# Mutating a minibinder against a GNAT family acetyltransferase

The target was a GNAT family acetyltransferase from Thermoplasmata.

Target sequence: MEDRADMRLEFIGPDKAEEISEIAFPLFREVYSNVPPDVVEGFLQETQTPEAIRRHMETGLEYAYIVSGGEKAGYVAFGIDDAGMYLSKFYFFKEYRRMGLGSEVLAYVESRAREAGVKTIHLDVNRDNTPAISFYRKHGFVKGEDITFRRVVMRKTLSD

Starting binder: ETFVERLLKYLVKKFGSEEEVIEALQKRYGLSEEEAIEALEEFKEDGSEESMEFFLDLLAEEN

Folding the sequences together gives this model.
């Protein structure tokens, strides 16, 4: 199982909120590189500070680094809510995108959902994000209801 | 002053008025006027991270 064993999740707690925050700021600046920087900074101060991240963890979101070849490739956050397993954050640094790591992370999240007795995984995606939608469809997710005019729920029902 | 209030001011400054923000939503996302009004009002009332991201995308320059 050599290649799949190379990728793992390193779960982290509130004591790592500063570290996640430091990772998130440049990542989101890249994601929103076409938005005026002062607006992006305001968004980051509202949602990606250590305090905000700790609040997410306190509401039950589990944060983990995605580690490949001993290097942090990104991070993921997920947790159980009223609708099942919510996949809240799922990011790769640019260098680690399109390397098949997403499929392995998603398989792990599914395994954790099964262990918890949860039958559904759900996430929100921008309806115009064709690559992400295609990726989730490939893995058995189906579009559900709109959240806003631009964002839609995708769900996967787990067998067994 | 909350980030929602600051972002709203930025949107109004960029587009000229709330009416023009509504028009920008219609043009960018193919929304009816009623849908665009609703989206703006929900942002002002709710201010969720998802709602913030929606309006950040409206400000994004297309290339």

All structures and binding effects described here were predicted by computation, and none was measured.

Step 1. E49→N/E61→N left the design an about equally good binder in the prediction. In binder helix 4, E49 had touched target F43 and T47, hydrogen-bonded to Q48 and formed a salt bridge with K89; the shorter asparagine reached only T47. Binder position 61 lost its hydrogen bonds to target N34. New contacts with target D38 and Y32 may have compensated. The starting design remained the current lead.

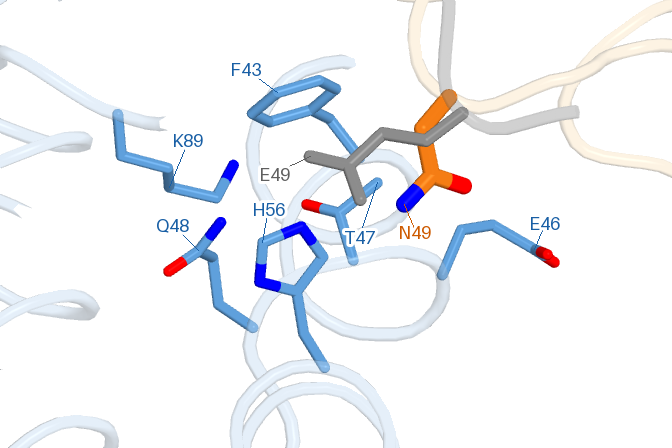
E49→N beside target F43, T47, Q48 and K89, with the old side chain gray, the new one orange and target residues blue. Only one of the repeated predictions is pictured each time, with dashes for its possible hydrogen bonds; the text goes by what most predictions agree on, which may be fewer bonds.

Step 2. The predicted consequence of E49→Q was roughly preserved binding, and the mutation was not kept. Glutamine, as long as glutamate, retained the contacts with target F43, T47 and Q48 and replaced the K89 salt bridge with a hydrogen bond. The charge therefore seemed dispensable.

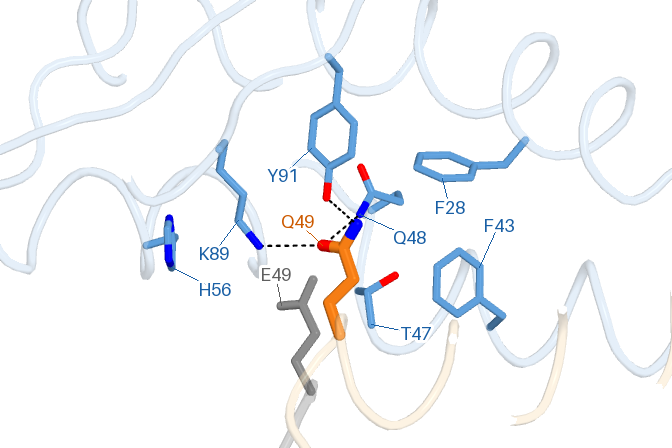
E49→Q beside target F43, T47, Q48 and K89.

Step 3. As a result of F3→Y, computed affinity increased. The ring, in binder helix 1, still lay against target G42, F43 and E46, while packing on V39 gave way to a hydrogen bond with its backbone. The added hydroxyl probably explained the gain. This design became the current lead.

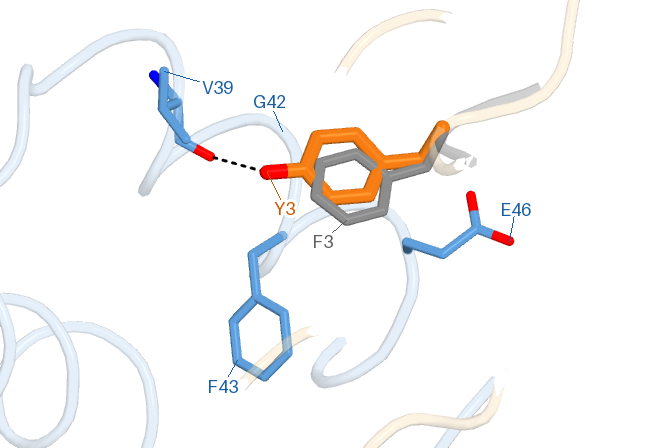
F3→Y beside target V39, G42, F43 and E46.

Step 4. Under E53→Y/N63→V, the modelled interface became far weaker, and the pair was discarded. Binder E53, in helix 4, had rested on target F43, and the terminal N63 had hydrogen-bonded to the backbone of target N34. The mutant could not be placed reliably, so no new contacts were available to explain the loss.

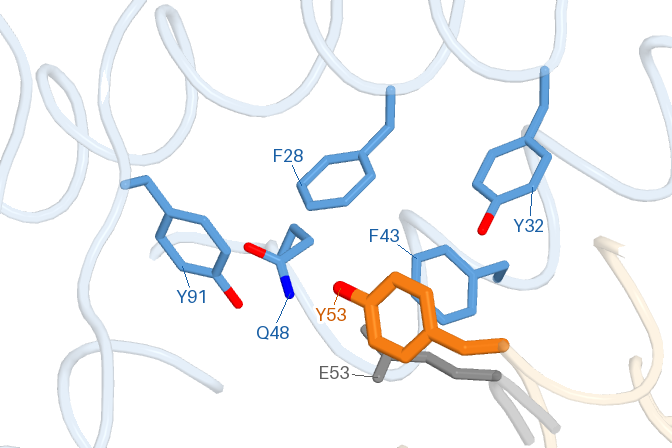
E53→Y near target F28, Y32 and F43.

Step 5. Predicted affinity following E50→M turned out far lower. Binder E50, in helix 4, had packed against target R151 and formed a salt bridge with it. Losing that charge pair was a plausible cause, although the mutant's binding arrangement was uncertain. The current lead stood.

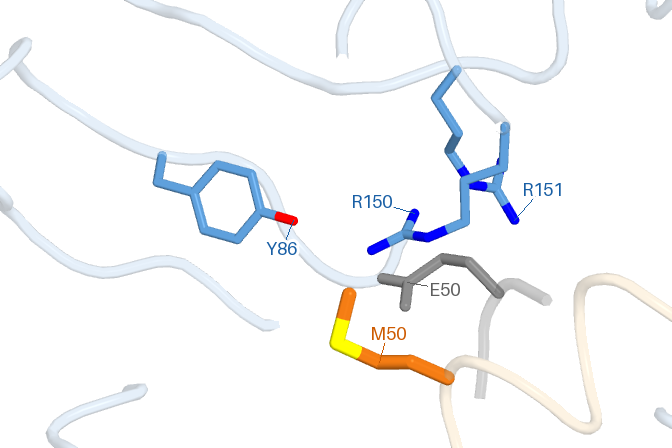
E50→M near target Y86, R150 and R151.

Step 6. When A60→R/N63→F was introduced, the computed verdict for binding was impairment. Late in binder helix 4, R60 added packing on target Y32, N34 and V35 and a hydrogen bond to the V31 backbone. Binder F63 still touched target N34 but lost the hydrogen bond to its backbone. Either mutation could have been responsible, and both were dropped.

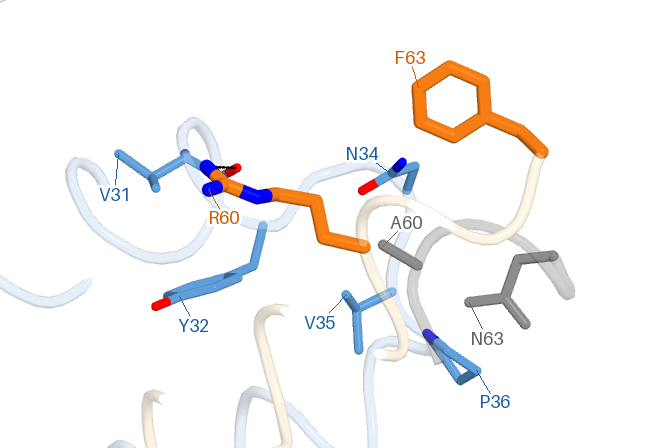
A60→R/N63→F beside target V31, Y32, N34 and V35.

Step 7. E49→Q/L59→I left the design a stronger predicted binder. Binder Q49 again exchanged the salt bridge to target K89 for a hydrogen bond. Further along helix 4, I59 touched target V35 as leucine had, and binder M52 gained contact with target T47. Isoleucine was not tested alone, so the credit could not be divided. Both mutations entered the current lead.

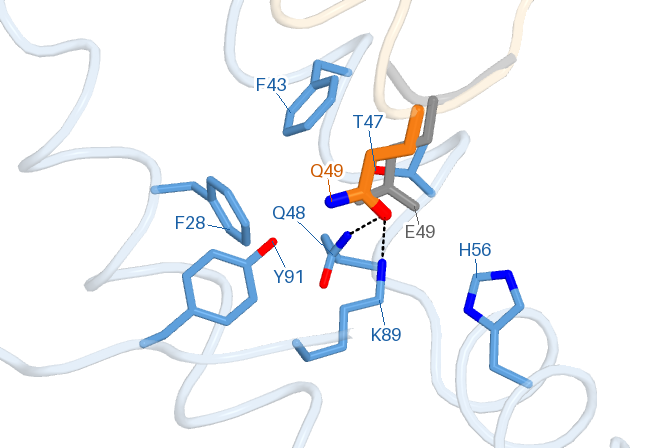
E49→Q among target F43, T47, Q48 and K89.

Step 8. The modelled consequence of Y29→M/D57→E was essentially preserved binding. In binder helix 2, Y29 had rested against target D128, which methionine only grazed. Binder position 57 stayed at the fringe of target Y32, while binder E53 gained a hydrogen bond to that tyrosine. The pair was not retained.

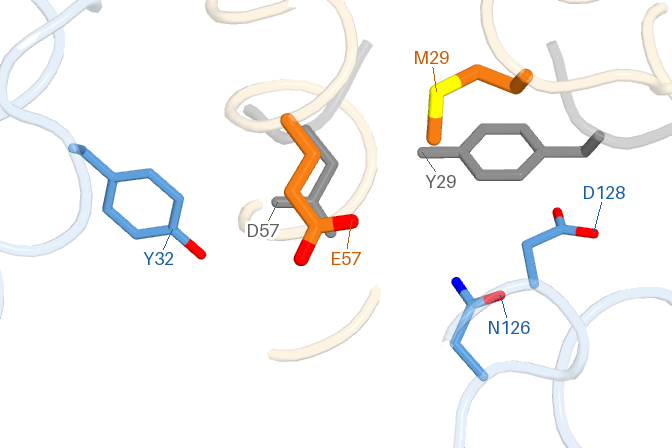
Y29→M/D57→E near target Y32, N126 and D128.

Step 9. As a result of Y3→F/Q49→E, expected affinity decreased. These reversions restored the salt bridge to target K89 but removed the hydrogen bond to the target V39 backbone. Steps 2 and 3 suggested that the missing hydroxyl mattered more. The current lead kept Y3 and Q49.

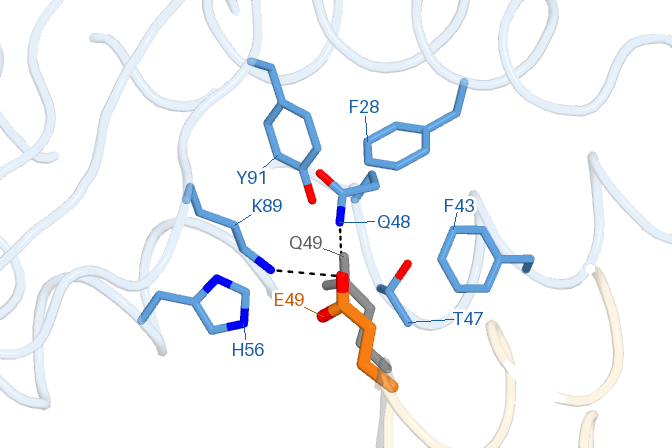
Q49→E beside target F43, T47, Q48 and K89.

Step 10. Under E20→K, the predicted interface became neither appreciably stronger nor weaker. This site in binder helix 2 made no lasting target contact with either side chain, which probably explained its tolerance of charge reversal. E20 was kept.

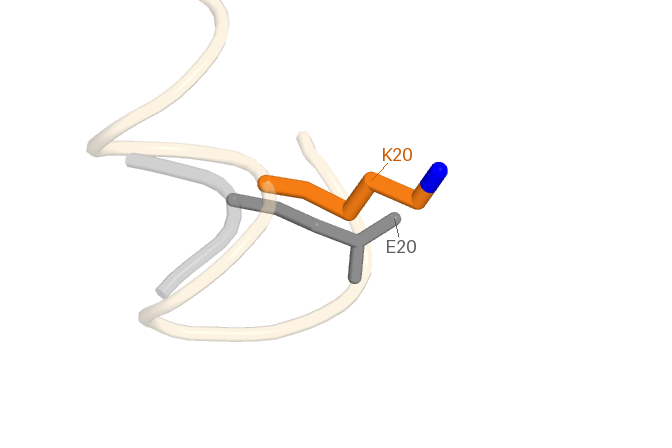
E20→K, with no target residue close enough to be drawn.

Step 11. Computed affinity following Q49→Y/S51→E turned out lower, and the pair was rejected. The bulky tyrosine touched target T47 and H56 but gave up F43 and the hydrogen bonds to Q48 and K89. Binder position 51 lost its faint contact with target R150, and binder M52 parted from target T47.

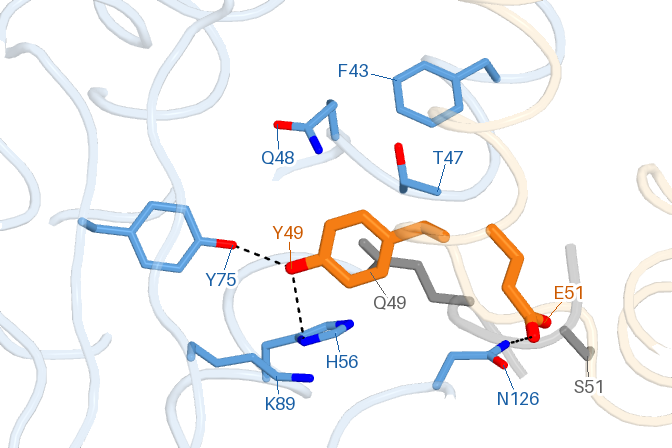
Q49→Y/S51→E near target F43, T47, Q48, H56 and K89.

Step 12. When E50→M was introduced into the current lead, the predicted verdict was little or no change. Methionine packed against target D124 and R151. Unlike in step 5, the glutamate it replaced had touched R151 without a salt bridge, so there was perhaps less to lose. The mutation was not carried forward.

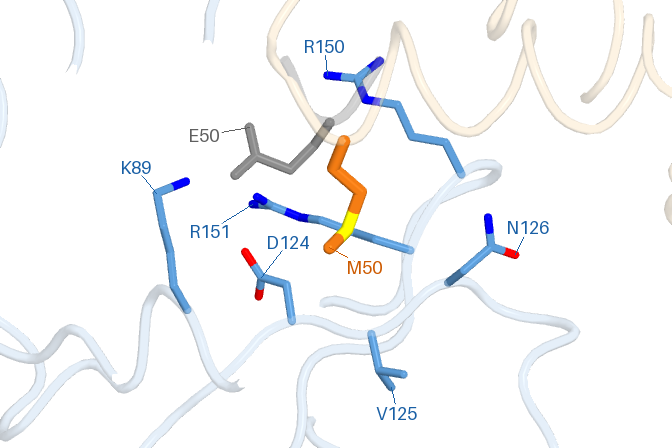
E50→M beside target D124, N126 and R151.

Step 13. Y29→N/S51→D left the modelled binder about as good as before. Binder N29 only brushed target R127 and D128, whereas tyrosine had packed on D128. Binder D51 gained a salt bridge to target R150 as binder E42 lost its own, possibly an even trade. The current lead was unchanged.

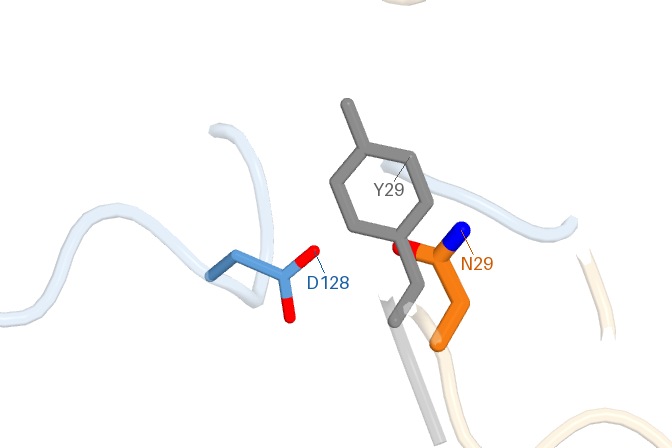
Y29→N beside target D128.

Step 14. The predicted consequence of E53→F was greatly weakened binding, so E53 stayed. The ring kept glutamate's contacts with target Y32 and F43 and added F28. However, binder Q49 lost its hydrogen bond to target Q48, and binder M52 lost target T47. The extra bulk may have disturbed the seating of helix 4.

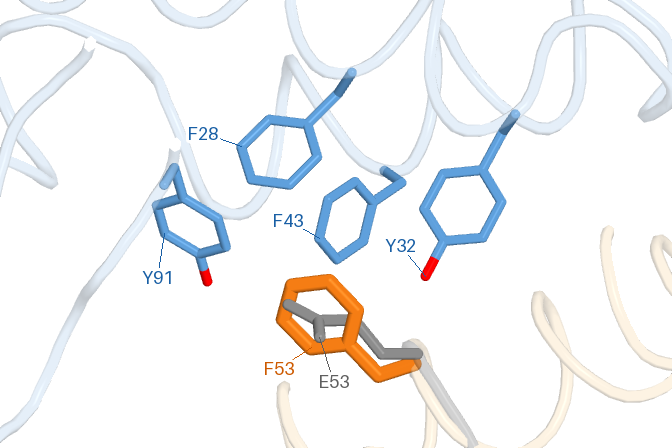
E53→F among target F28, Y32, F43 and Y91.

Step 15. As a result of Y3→Q/N63→D, modelled affinity decreased. Binder Q3 touched target G42, Q45 and E46 but lacked tyrosine's F43 contact and its bond to the V39 backbone. Binder D63 lost the hydrogen bond to target N34. New hydrogen bonds to target Y91 and Y32 apparently did not compensate, and neither mutation was kept.

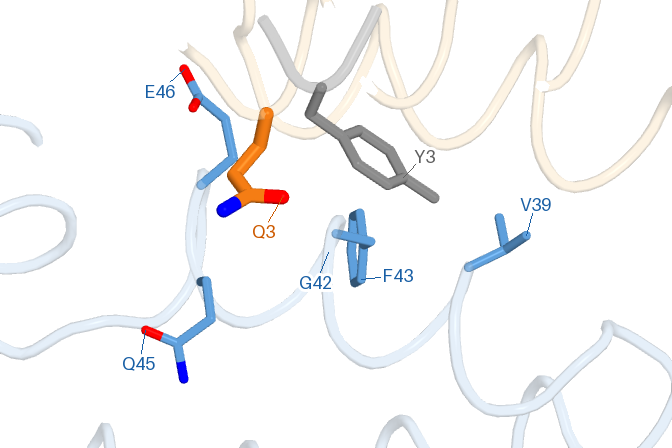
Y3→Q beside target V39, G42, F43, Q45 and E46.

Step 16. Under Y29→M/S51→A, the computed interface became stronger. The mutated residues' own contacts did not explain this: position 29 still lay on target D128, and position 51 still skimmed target R150. The benefit may have been indirect, since binder E35 gained a salt bridge with target R127, and binder E50 and F54 engaged target N126. The pair joined the current lead.

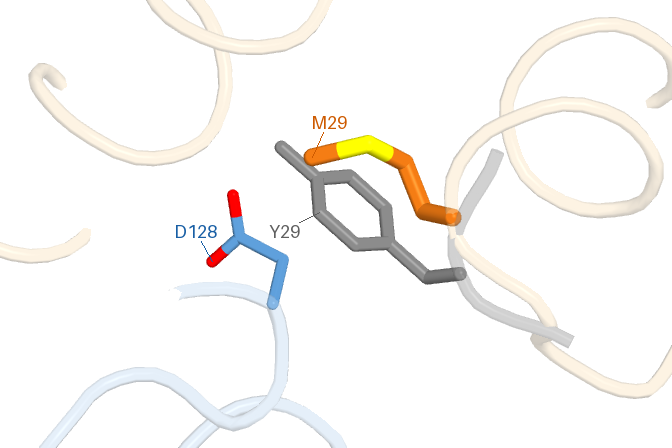
Y29→M beside target D128.

Step 17. Predicted affinity following L7→F/F54→N turned out far lower. In binder helix 1, F7 pressed more closely on target V39, while binder Y3 lost its hydrogen bond there. Binder position 54 shifted from target N126, D128 and R150 to F149, R150 and R151, and the salt bridge to target R127 disappeared. Crowding at one site or the missing ring at the other could have been responsible. Both mutations were dropped.

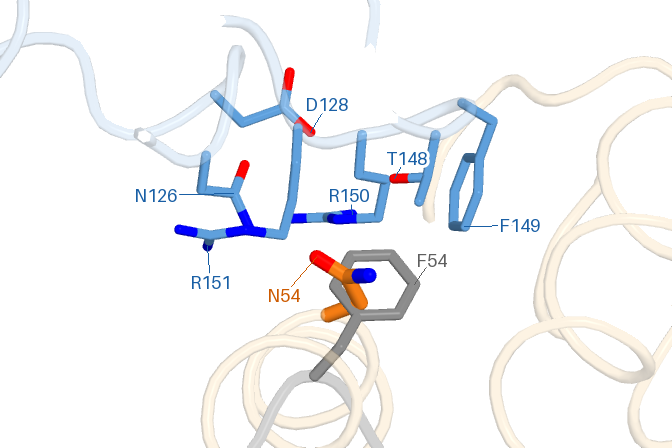
F54→N near target N126, D128, F149, R150 and R151.

Step 18. When D46→N/E50→M was introduced, the computed verdict for binding was improvement. Methionine traded a salt bridge with target K89 and a backbone hydrogen bond to N126 for packing on F149 and R151, whose ring and long side chain can suit a flexible nonpolar partner. Binder M29 moved from target D128 to R150, joined by binder L31. Binder loop position 46 had no persistent contact before or after, though its loss of charge could have contributed. Both mutations were kept.

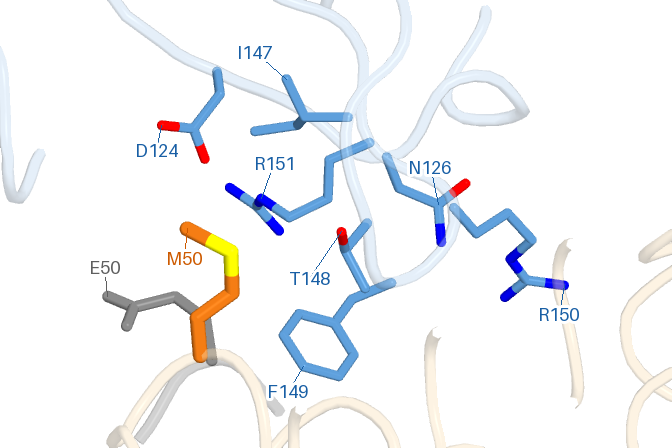
E50→M beside target N126, F149, R150 and R151.

Step 19. F54→A/L56→I left the design a far weaker predicted binder, with no dependable placement on the target. In binder helix 4, F54 had covered target F149 and R150, and L56 had met target Y32 and F43. Removing a ring or changing leucine's branching could each have spoiled the packing. The current lead stood.

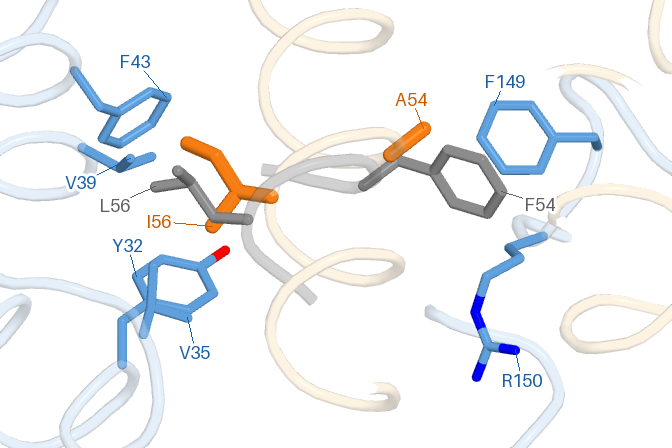
F54→A/L56→I near target Y32, F43, F149 and R150.

The best design came from step 18 and was predicted to bind far better than the start. It carried F3→Y/Y29→M/D46→N/E49→Q/E50→M/S51→A/L59→I.

Final binder: ETYVERLLKYLVKKFGSEEEVIEALQKRMGLSEEEAIEALEEFKENGSQMAMEFFLDLIAEEN

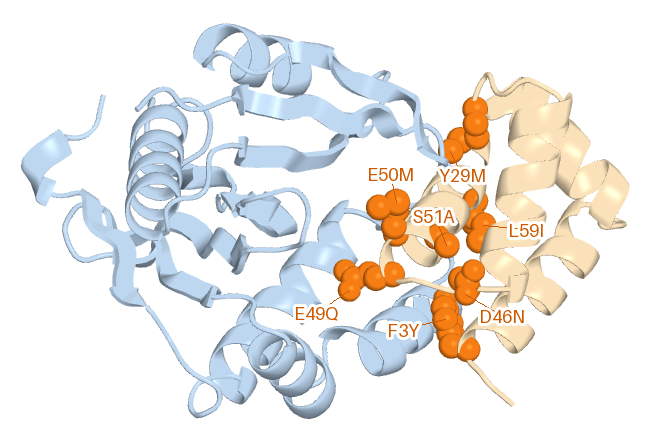
The final complex, with the target pale blue, the binder pale orange and side chains that differ from the start as orange spheres.

Along the target helix around F43, the predictions favored tyrosine at binder position 3, combining ring packing with a hydrogen bond to the target V39 backbone. This was the only gain isolated to one mutation. At binder position 49, they favored glutamine or glutamate, long and polar enough to span target F43, T47 and Q48. Nonpolar binder residues M52, L56 and I59 completed this face against target F43, Y32 and V35.

At the target's F149–R151 loop, the favored design offered mainly nonpolar side chains: aromatic F54, flexible M29 and M50, and small A51. Support for these came from paired mutations, and the outcome with M50 varied sharply with the surrounding sequence. The predictions argued against an aromatic residue at binder position 53 and, less conclusively, against tyrosine at 49 or removal of the rings at 3 and 54. Extra contacts alone did not ensure better predicted binding, particularly when established hydrogen bonds were lost nearby.